# Fitting a nanobody to a helix-flanked loop on a hemerythrin family protein

A surface rich in charged side chains poses a chemical problem: water already solvates it well, so a binder must repay the cost of displacing that water with close packing and well-placed polar partners. This site, on a hemerythrin family protein from Geobacteraceae, consisted of a short loop and nearby helices where arginine, lysine and glutamate mingled with leucine, alanine and tyrosine.

Target sequence: MSMQWTSDLATGVAEIDNQHKEIFARFDRLFNACSEGKGKEEVLRLLLFLQDYVKEHFSAEERLQLREAYPQYAEHKAQHASFIAEVERLACEFAAEGATLPLVIKTNKTLSSWLVQHISKTDMAFAGYLRSQA

Starting nanobody: QVQLQESGGGLVQPGGSLRLSCAASGSISSKNAMGWYRQTPGNQRELVATINDDGETYYADSLKGRFTISRENAENTVYLQMNSLKPEDTAIYYCKYVVRIGPYLSAVYWGQGTQVTVSS

The predicted pose of the binder on its target:
Amino acid sequence: MSMQWTSDLATGVAEIDNQHKEIFARFDRLFNACSEGKGKEEVLRLLLFLQDYVKEHFSAEERLQLREAYPQYAEHKAQHASFIAEVERLACEFAAEGATLPLVIKTNKTLSSWLVQHISKTDMAFAGYLRSQA
Amino acid sequence: QVQLQESGGGLVQPGGSLRLSCAASGSISSKNAMGWYRQTPGNQRELVATINDDGETYYADSLKGRFTISRENAENTVYLQMNSLKPEDTAIYYCKYVVRIGPYLSAVYWGQGTQVTVSS
């Protein structure tokens, strides 16, 4: 059950779509690493990646939304803040407890589920708004 | 149904100031954003600035520092304070109002435009 970016998830904004593809590729690496018994190391790489990259990605989306006068900006940004908080919380758990198998599984499941839902619904709503302005 | 009433344009000397206003009436949702755009003949409308209902703003890079967007939520009115005006700021300025009308739908309204002319 690997995460794969598909054209159904395309927003039509190249920068955003490329950033989504990079995030999906990182989750796919974790899935493959788990299948090879190497999930503990790869989940730490994923969390380090997310702590910086996803903030940059969300900031790019939020700037575009302000530029385009998107009326649902505040709701969208709140979801971003919630995800960043969850990444930080999981990182703290890893620092305190180490990369236990239950925590690796929880991290992969929680973050991938959130990301797919956010992109397929919330980001696609913004993509729809952009198309209605064209 | 929303109607936009723009005012405040006119003729001004280089270095001068103008304040544009745009009042939206008939609003159906508190979830909205407003903005100012400008257009010269033969060119596309270009963004000047936007402001959402929480007061967060975005400015075109070339205009930052000289122009200030603000709003009065109680009256659904957006303002553009334009300082240190230059001849290249001469354009028709348009108000934009975007309002949420459903979970996945927004309505976009444009004003008729107000002329700003900067010349000696």

Binding was never measured; all structures and effects described here were computed predictions. Each candidate was compared with the parent sequence, meaning the best design up to that point. Residues are numbered sequentially along each chain, without an antibody numbering scheme, and all mutations belong to the nanobody.

## CDR3 and CDR2 on either side of the target loop

The predicted effect of K96E, G102F and S106K on affinity was severely detrimental. In the parent sequence, K96 hydrogen-bonded to target Q133, G102 grazed target Q72, and S106 rested against target P71 and Y129. The candidate could not be placed reliably on the target. Charge reversal or crowding by the larger side chains might have been responsible, but these effects could not be separated.

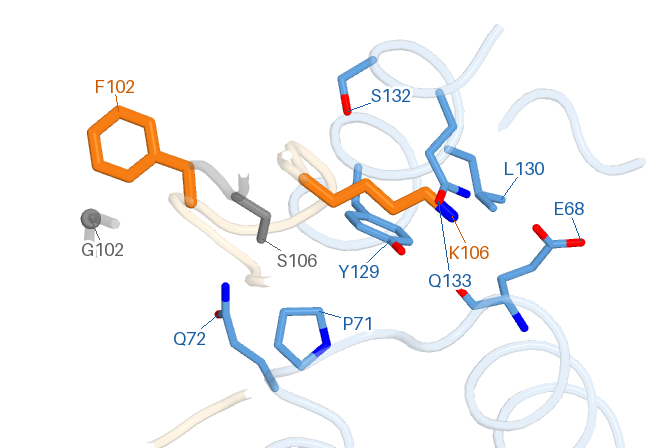
S106K and G102F overlaid on the parent pose near target P71, Q72 and Y129, with old side chains gray, new ones orange and target residues blue. Each close-up shows one of several predicted models, with close polar atoms joined by dashes; the discussion ignores those that don't recur across predictions.

When it came to T50I with Y58N, modelled binding got much worse, and no dependable pose emerged. T50 had hydrogen-bonded to the backbone of target L66, while Y58 lay against target L66 and R67. Isoleucine lacks a hydroxyl and asparagine lacks a broad ring, so the pair probably undermined neighboring holds on one helix.

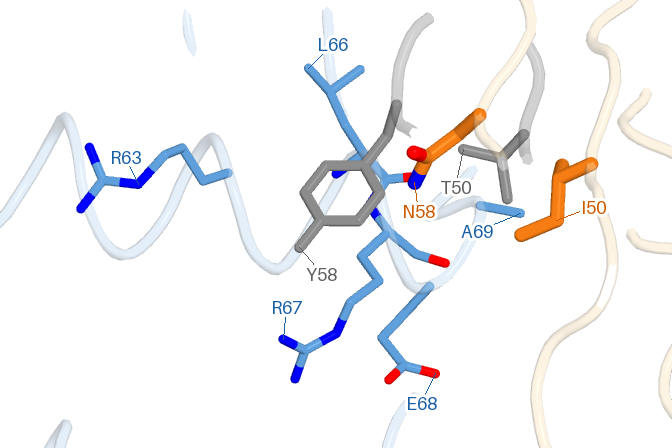
T50I and Y58N beside target R63, L66 and R67.

Following N52R, Y58K and V98A, the nanobody was predicted to bind far more weakly, with no clear placement. N52 had only brushed target L66 and Y73, whereas Y58 covered target L66 and R67, and V98 met target P71 and Y129. Lysine may have been repelled by the target's arginines, and alanine offered less nonpolar surface than valine.

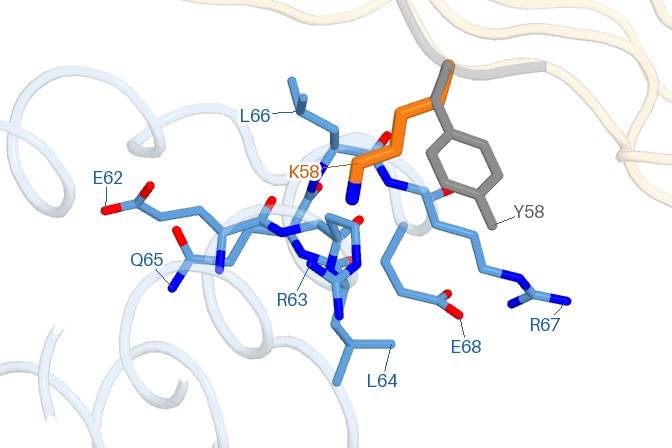
Y58K overlaid on the parent pose near target R63, L66 and R67.

Engagement of the target by the N32F and Y58E variant waned in the model. F32 lost the faint contact that asparagine had with target P71. E58 kept the packing on target L66 and R67, reached target R63, and formed salt bridges with both arginines. Binder Y37, T50 and Y59 also gained contacts with target R67, but binder E56 lost its salt bridge to target K77, and binder R100 its packing on target P71. Attractive new charge pairs thus did not guarantee a better interface overall.

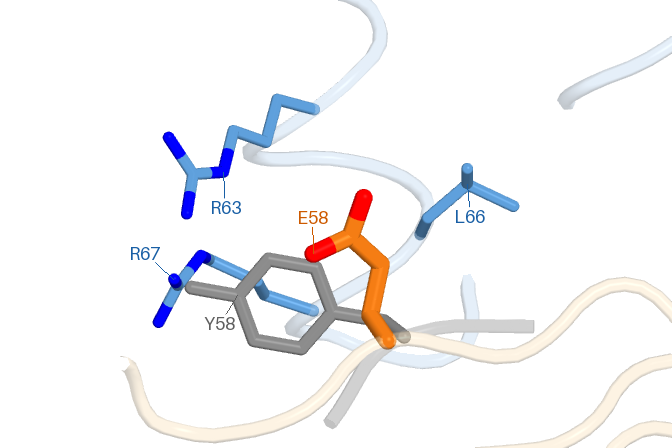
Y58E with target R63, L66 and R67.

## The rim around target P71 to E75

The takeaway for D54M was that predicted binding held about steady. This CDR2 aspartate had scarcely reached target A74, and methionine found no lasting partner. Extra hydrophobic surface presumably offered little without somewhere to bury it, and the starting design remained the parent sequence.

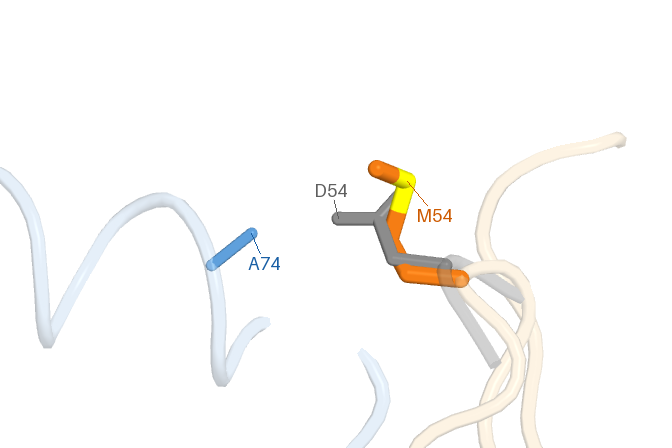
D54M near target A74.

The computed effect of K31T on affinity was beneficial. In CDR1, the long lysine had only skimmed target P71 and E75, whereas threonine settled against target P71 and Q72. Binder N52 also gained packing on target Y73, and binder R100 a hydrogen bond to target Q72. A short, branched side chain probably suited the loop because it had less flexibility to lose on contact. This candidate became the parent sequence.

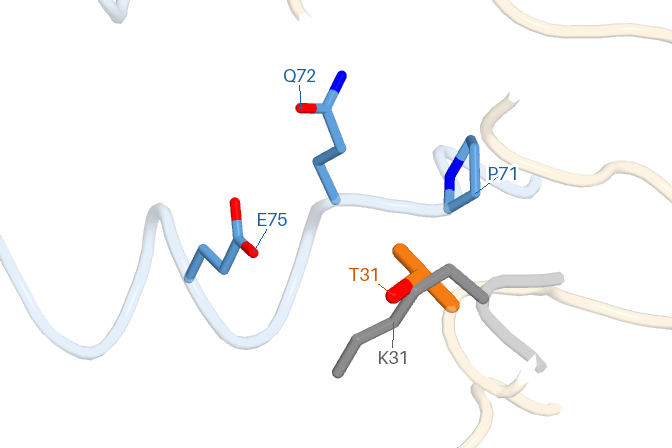
K31T beside target P71, Q72 and E75.

## CDR3 and the target's C-terminal helix

As for K96H with V108E, predicted binding got much worse, leaving no trustworthy pose. In the parent sequence, K96 now lay at the fringe of target E68, Y129 and Q133, and V108 just reached target Q133. Removing a positive charge while adding a negative one may have made this part of CDR3 less compatible with target E68.

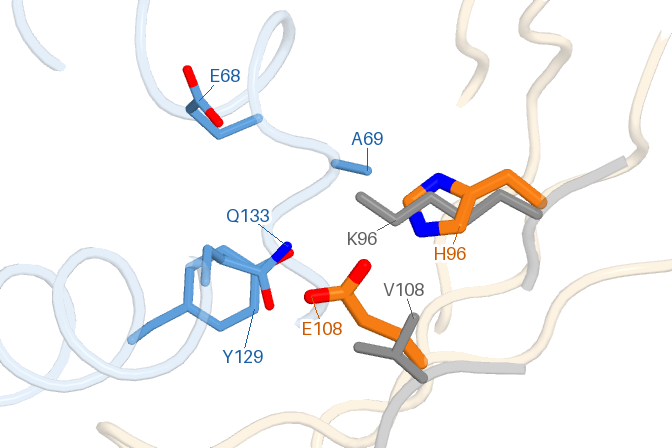
K96H and V108E overlaid on the parent pose near target E68, Y129 and Q133.

After A33V and K96Q, the nanobody was expected to bind far more weakly, and its position was unresolved. A33 in CDR1 had sat against target A69, where valine's extra methyl groups might not fit. Glutamine also removed the binder's positive charge near target E68, so either mutation could have contributed.

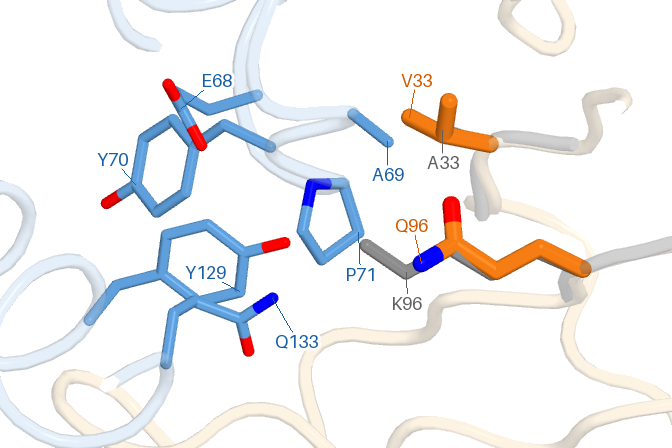
A33V and K96Q overlaid on the parent pose near target E68, A69 and Q133.

Modelled engagement by the T31F, K96F and V99I variant fell sharply, with no convincing arrangement of the complex. T31 had fitted against target P71 and Q72, while K96 made only glancing contacts and V99 grazed target P71. The aromatic rings may have demanded more room than was available, and the lysine's charge was again lost.

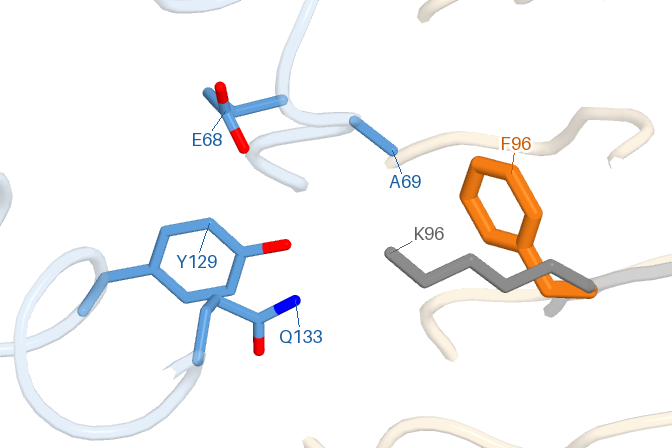
K96F overlaid on the parent pose near target E68, Y129 and Q133.

For K96R with P103Y, the upshot was that computed binding held roughly steady. R96 kept the positive charge and hydrogen-bonded to target Q133. Where P103 had brushed target Q72, Y103 bonded to it through the backbone, packed against target K121 and A125, and hydrogen-bonded to target T122. The added contacts did not explain the lack of gain, and neither mutation was kept.

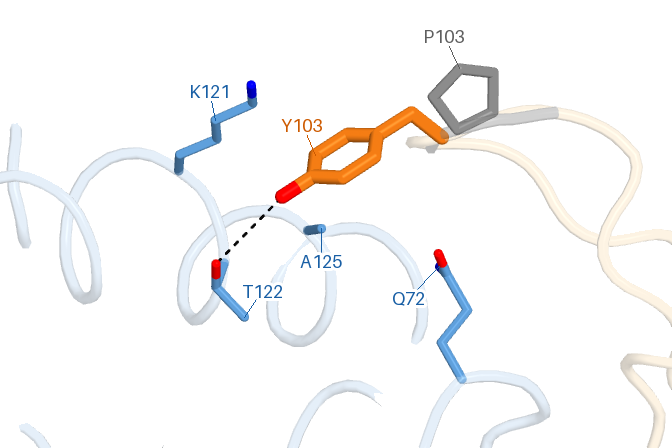
P103Y with target Q72, K121, T122 and A125.

The expected effect of R100A with V108T on affinity was favorable. R100 had offered a hydrogen bond to target Q72 and a salt bridge to target E75; alanine gave up both and lay against target P71 and Q72. T108, similar in shape to valine but bearing a hydroxyl, turned a marginal contact with target Q133 into a hydrogen bond. Binder D54 gained packing on target A74, while binder T31 lost it on target P71. The arginine's polar bonds may not have repaid the cost of ordering and desolvating it, although neither mutation was tested alone. Both were carried forward.

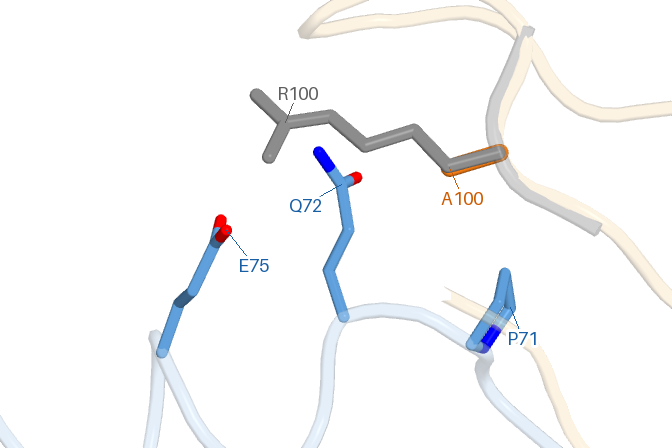
R100A beside target P71, Q72 and E75.

## The center around target L66, A69 and P71

When it came to A33E, predicted binding got much worse, and no reliable pose remained. Alanine had made a small nonpolar contact with target A69. Glutamate probably brought too much bulk, along with a negative charge close to target E68. A need for a small residue would also fit the earlier candidate containing A33V.

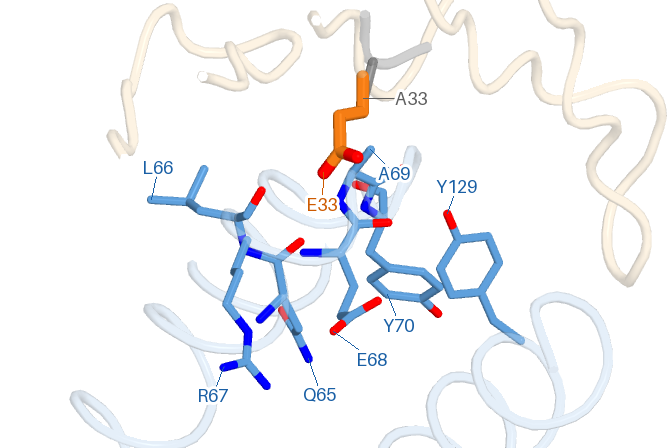
A33E overlaid on the parent pose near target E68, A69 and Y70.

Following T50R, Y58S and V98T, the nanobody bound far more weakly in the prediction and lacked a well-defined pose. The mutations removed the hydroxyl that bonded to the backbone of target L66, took the ring away from target R63, L66 and R67, and put a polar group where valine met target P71 and Y129. Any of these changes could have mattered.

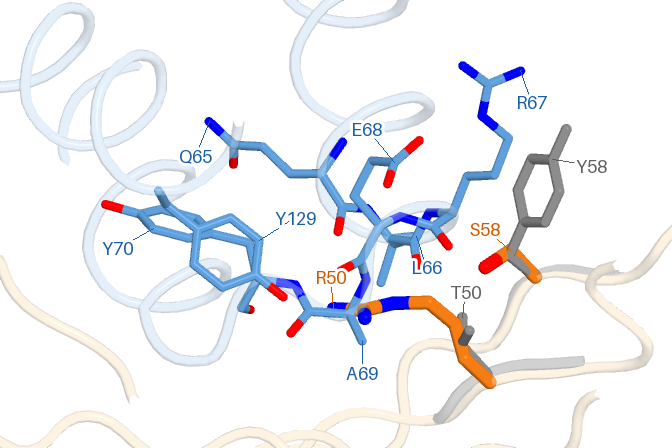
Y58S and T50R overlaid on the parent pose near target L66, R67 and A69.

Engagement by the T31L, D54K and V98L variant was predicted to wane. L31 lost threonine's packing on target Q72 and only skimmed target P71 and E75. K54 gave up aspartate's contacts with target Y73 and A74. L98 retained target P71 and Y129 and added target A69, but binder N52 lost its hold on target Y70 and Y73. The larger residues may have shifted the fit at the expense of CDR2.

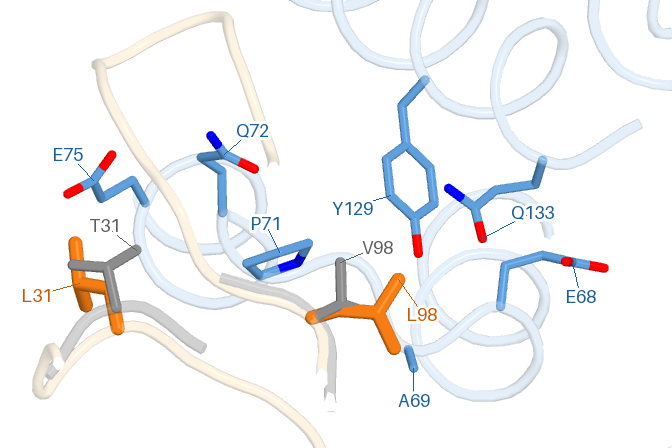
V98L and T31L near target A69, P71, Q72 and Y129.

## CDR2 along the helices flanking the loop

The takeaway for E56Q was that modelled binding held about level. Glutamine preserved the packing on target L66 and Y73 but lost the salt bridge to target K77. Elsewhere, binder L105 and S106 gained contacts as T31 and N52 lost some. The salt bridge seemed dispensable or compensated for, and the parent sequence stayed unchanged.

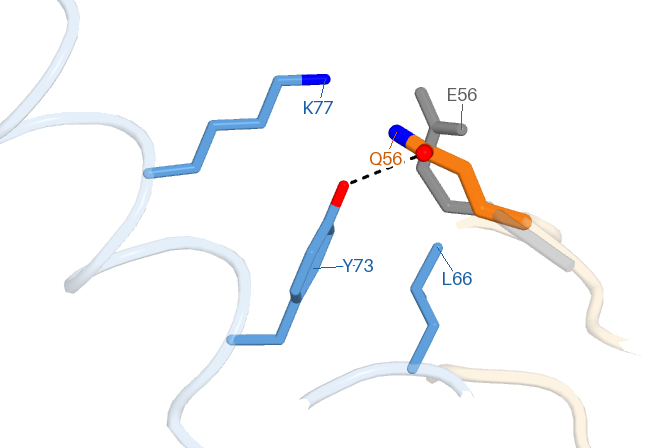
E56Q with target L66, Y73 and K77.

The predicted effect of D53S, E56D and V99K on affinity was beneficial. D56 kept glutamate's packing and its salt bridge to target K77 while adding a hydrogen bond to target Y73. S53 lost faint contacts with target P71 and A74, and K99, like valine, merely grazed target P71. Binder T31 regained target P71, although binder K96 and T108 lost hydrogen bonds to target Q133. The shorter acid plausibly positioned its carboxylate better, but the gain belonged to the mutations as a group, and all three entered the parent sequence.

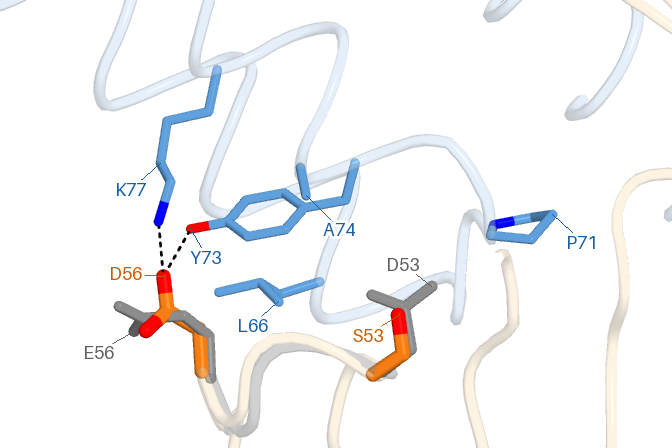
E56D and D53S near target L66, Y73, A74 and K77.

As for Y58W, computed binding stayed about where it was. Tryptophan still covered target L66 and R67, though no longer target R63, and binder K96 recovered its hydrogen bond to target Q133. Another aromatic face apparently served much the same purpose, and tyrosine was retained.

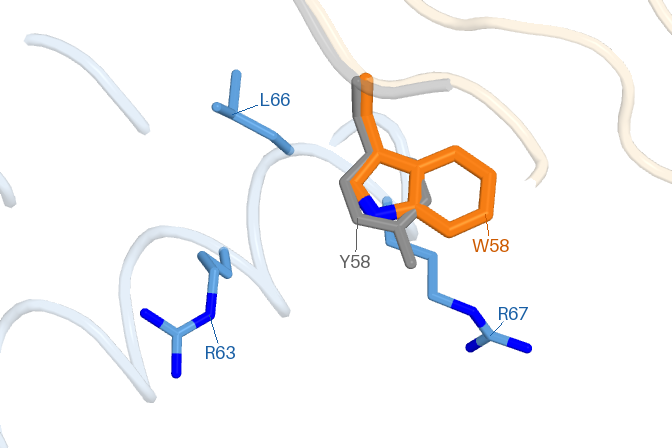
Y58W against target R63, L66 and R67.

Following D54G and P103R, the nanobody was expected to bind about as strongly as before. Glycine surrendered packing on target Y73 and A74 and a salt bridge to target K77. R103 formed a salt bridge with target E75 in place of proline's backbone hydrogen bond to target Q72, which the backbones of binder G102 and L105 now engaged. Gains and losses may have cancelled, and the mutations were not adopted.

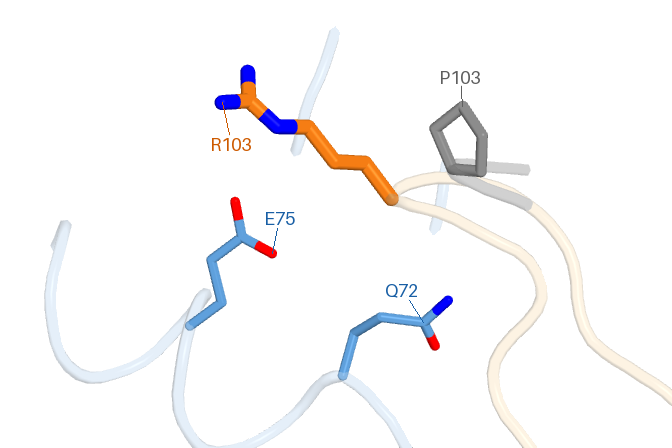
P103R near target Q72 and E75.

## The whole interface

The best design carried K31T, D53S, E56D, V99K, R100A and V108T. It had a confidently modelled interface and was predicted to bind far better than the starting nanobody.

Final sequence: QVQLQESGGGLVQPGGSLRLSCAASGSISSTNAMGWYRQTPGNQRELVATINSDGDTYYADSLKGRFTISRENAENTVYLQMNSLKPEDTAIYYCKYVKAIGPYLSATYWGQGTQVTVSS

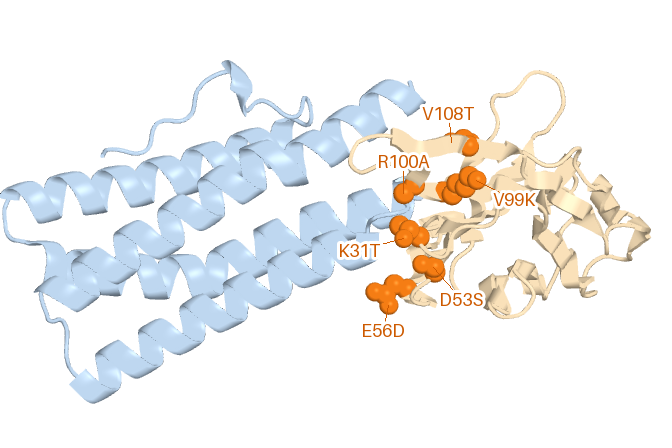
The final complex, with the target pale blue, the binder pale orange and side chains that differ from the start shown as orange spheres.

The predictions favored compact binder residues against the target loop: A33 on A69, T31 and A100 on P71 and Q72, and V98 between P71 and Y129. On the preceding helix, they favored an aromatic ring at binder position 58 over target L66 and R67, alongside the T50 hydroxyl bonded to that helix's backbone. Short polar side chains at binder positions 52, 54 and 56 surrounded target Y73, with the aspartates pairing with target K77, although neither charge appeared essential. Binder Y104 and S106 extended the interface to target A125 and Y129.

The clearest thing to avoid was glutamate at binder position 33. Candidates that lost the ring at 58, replaced T50 or V98, put a bulky residue at 31, or removed the positive charge at 96 also fared poorly, though always with other mutations present. Overall, the predictions favored a close fit by small side chains around the loop over added bulk or extra salt bridges.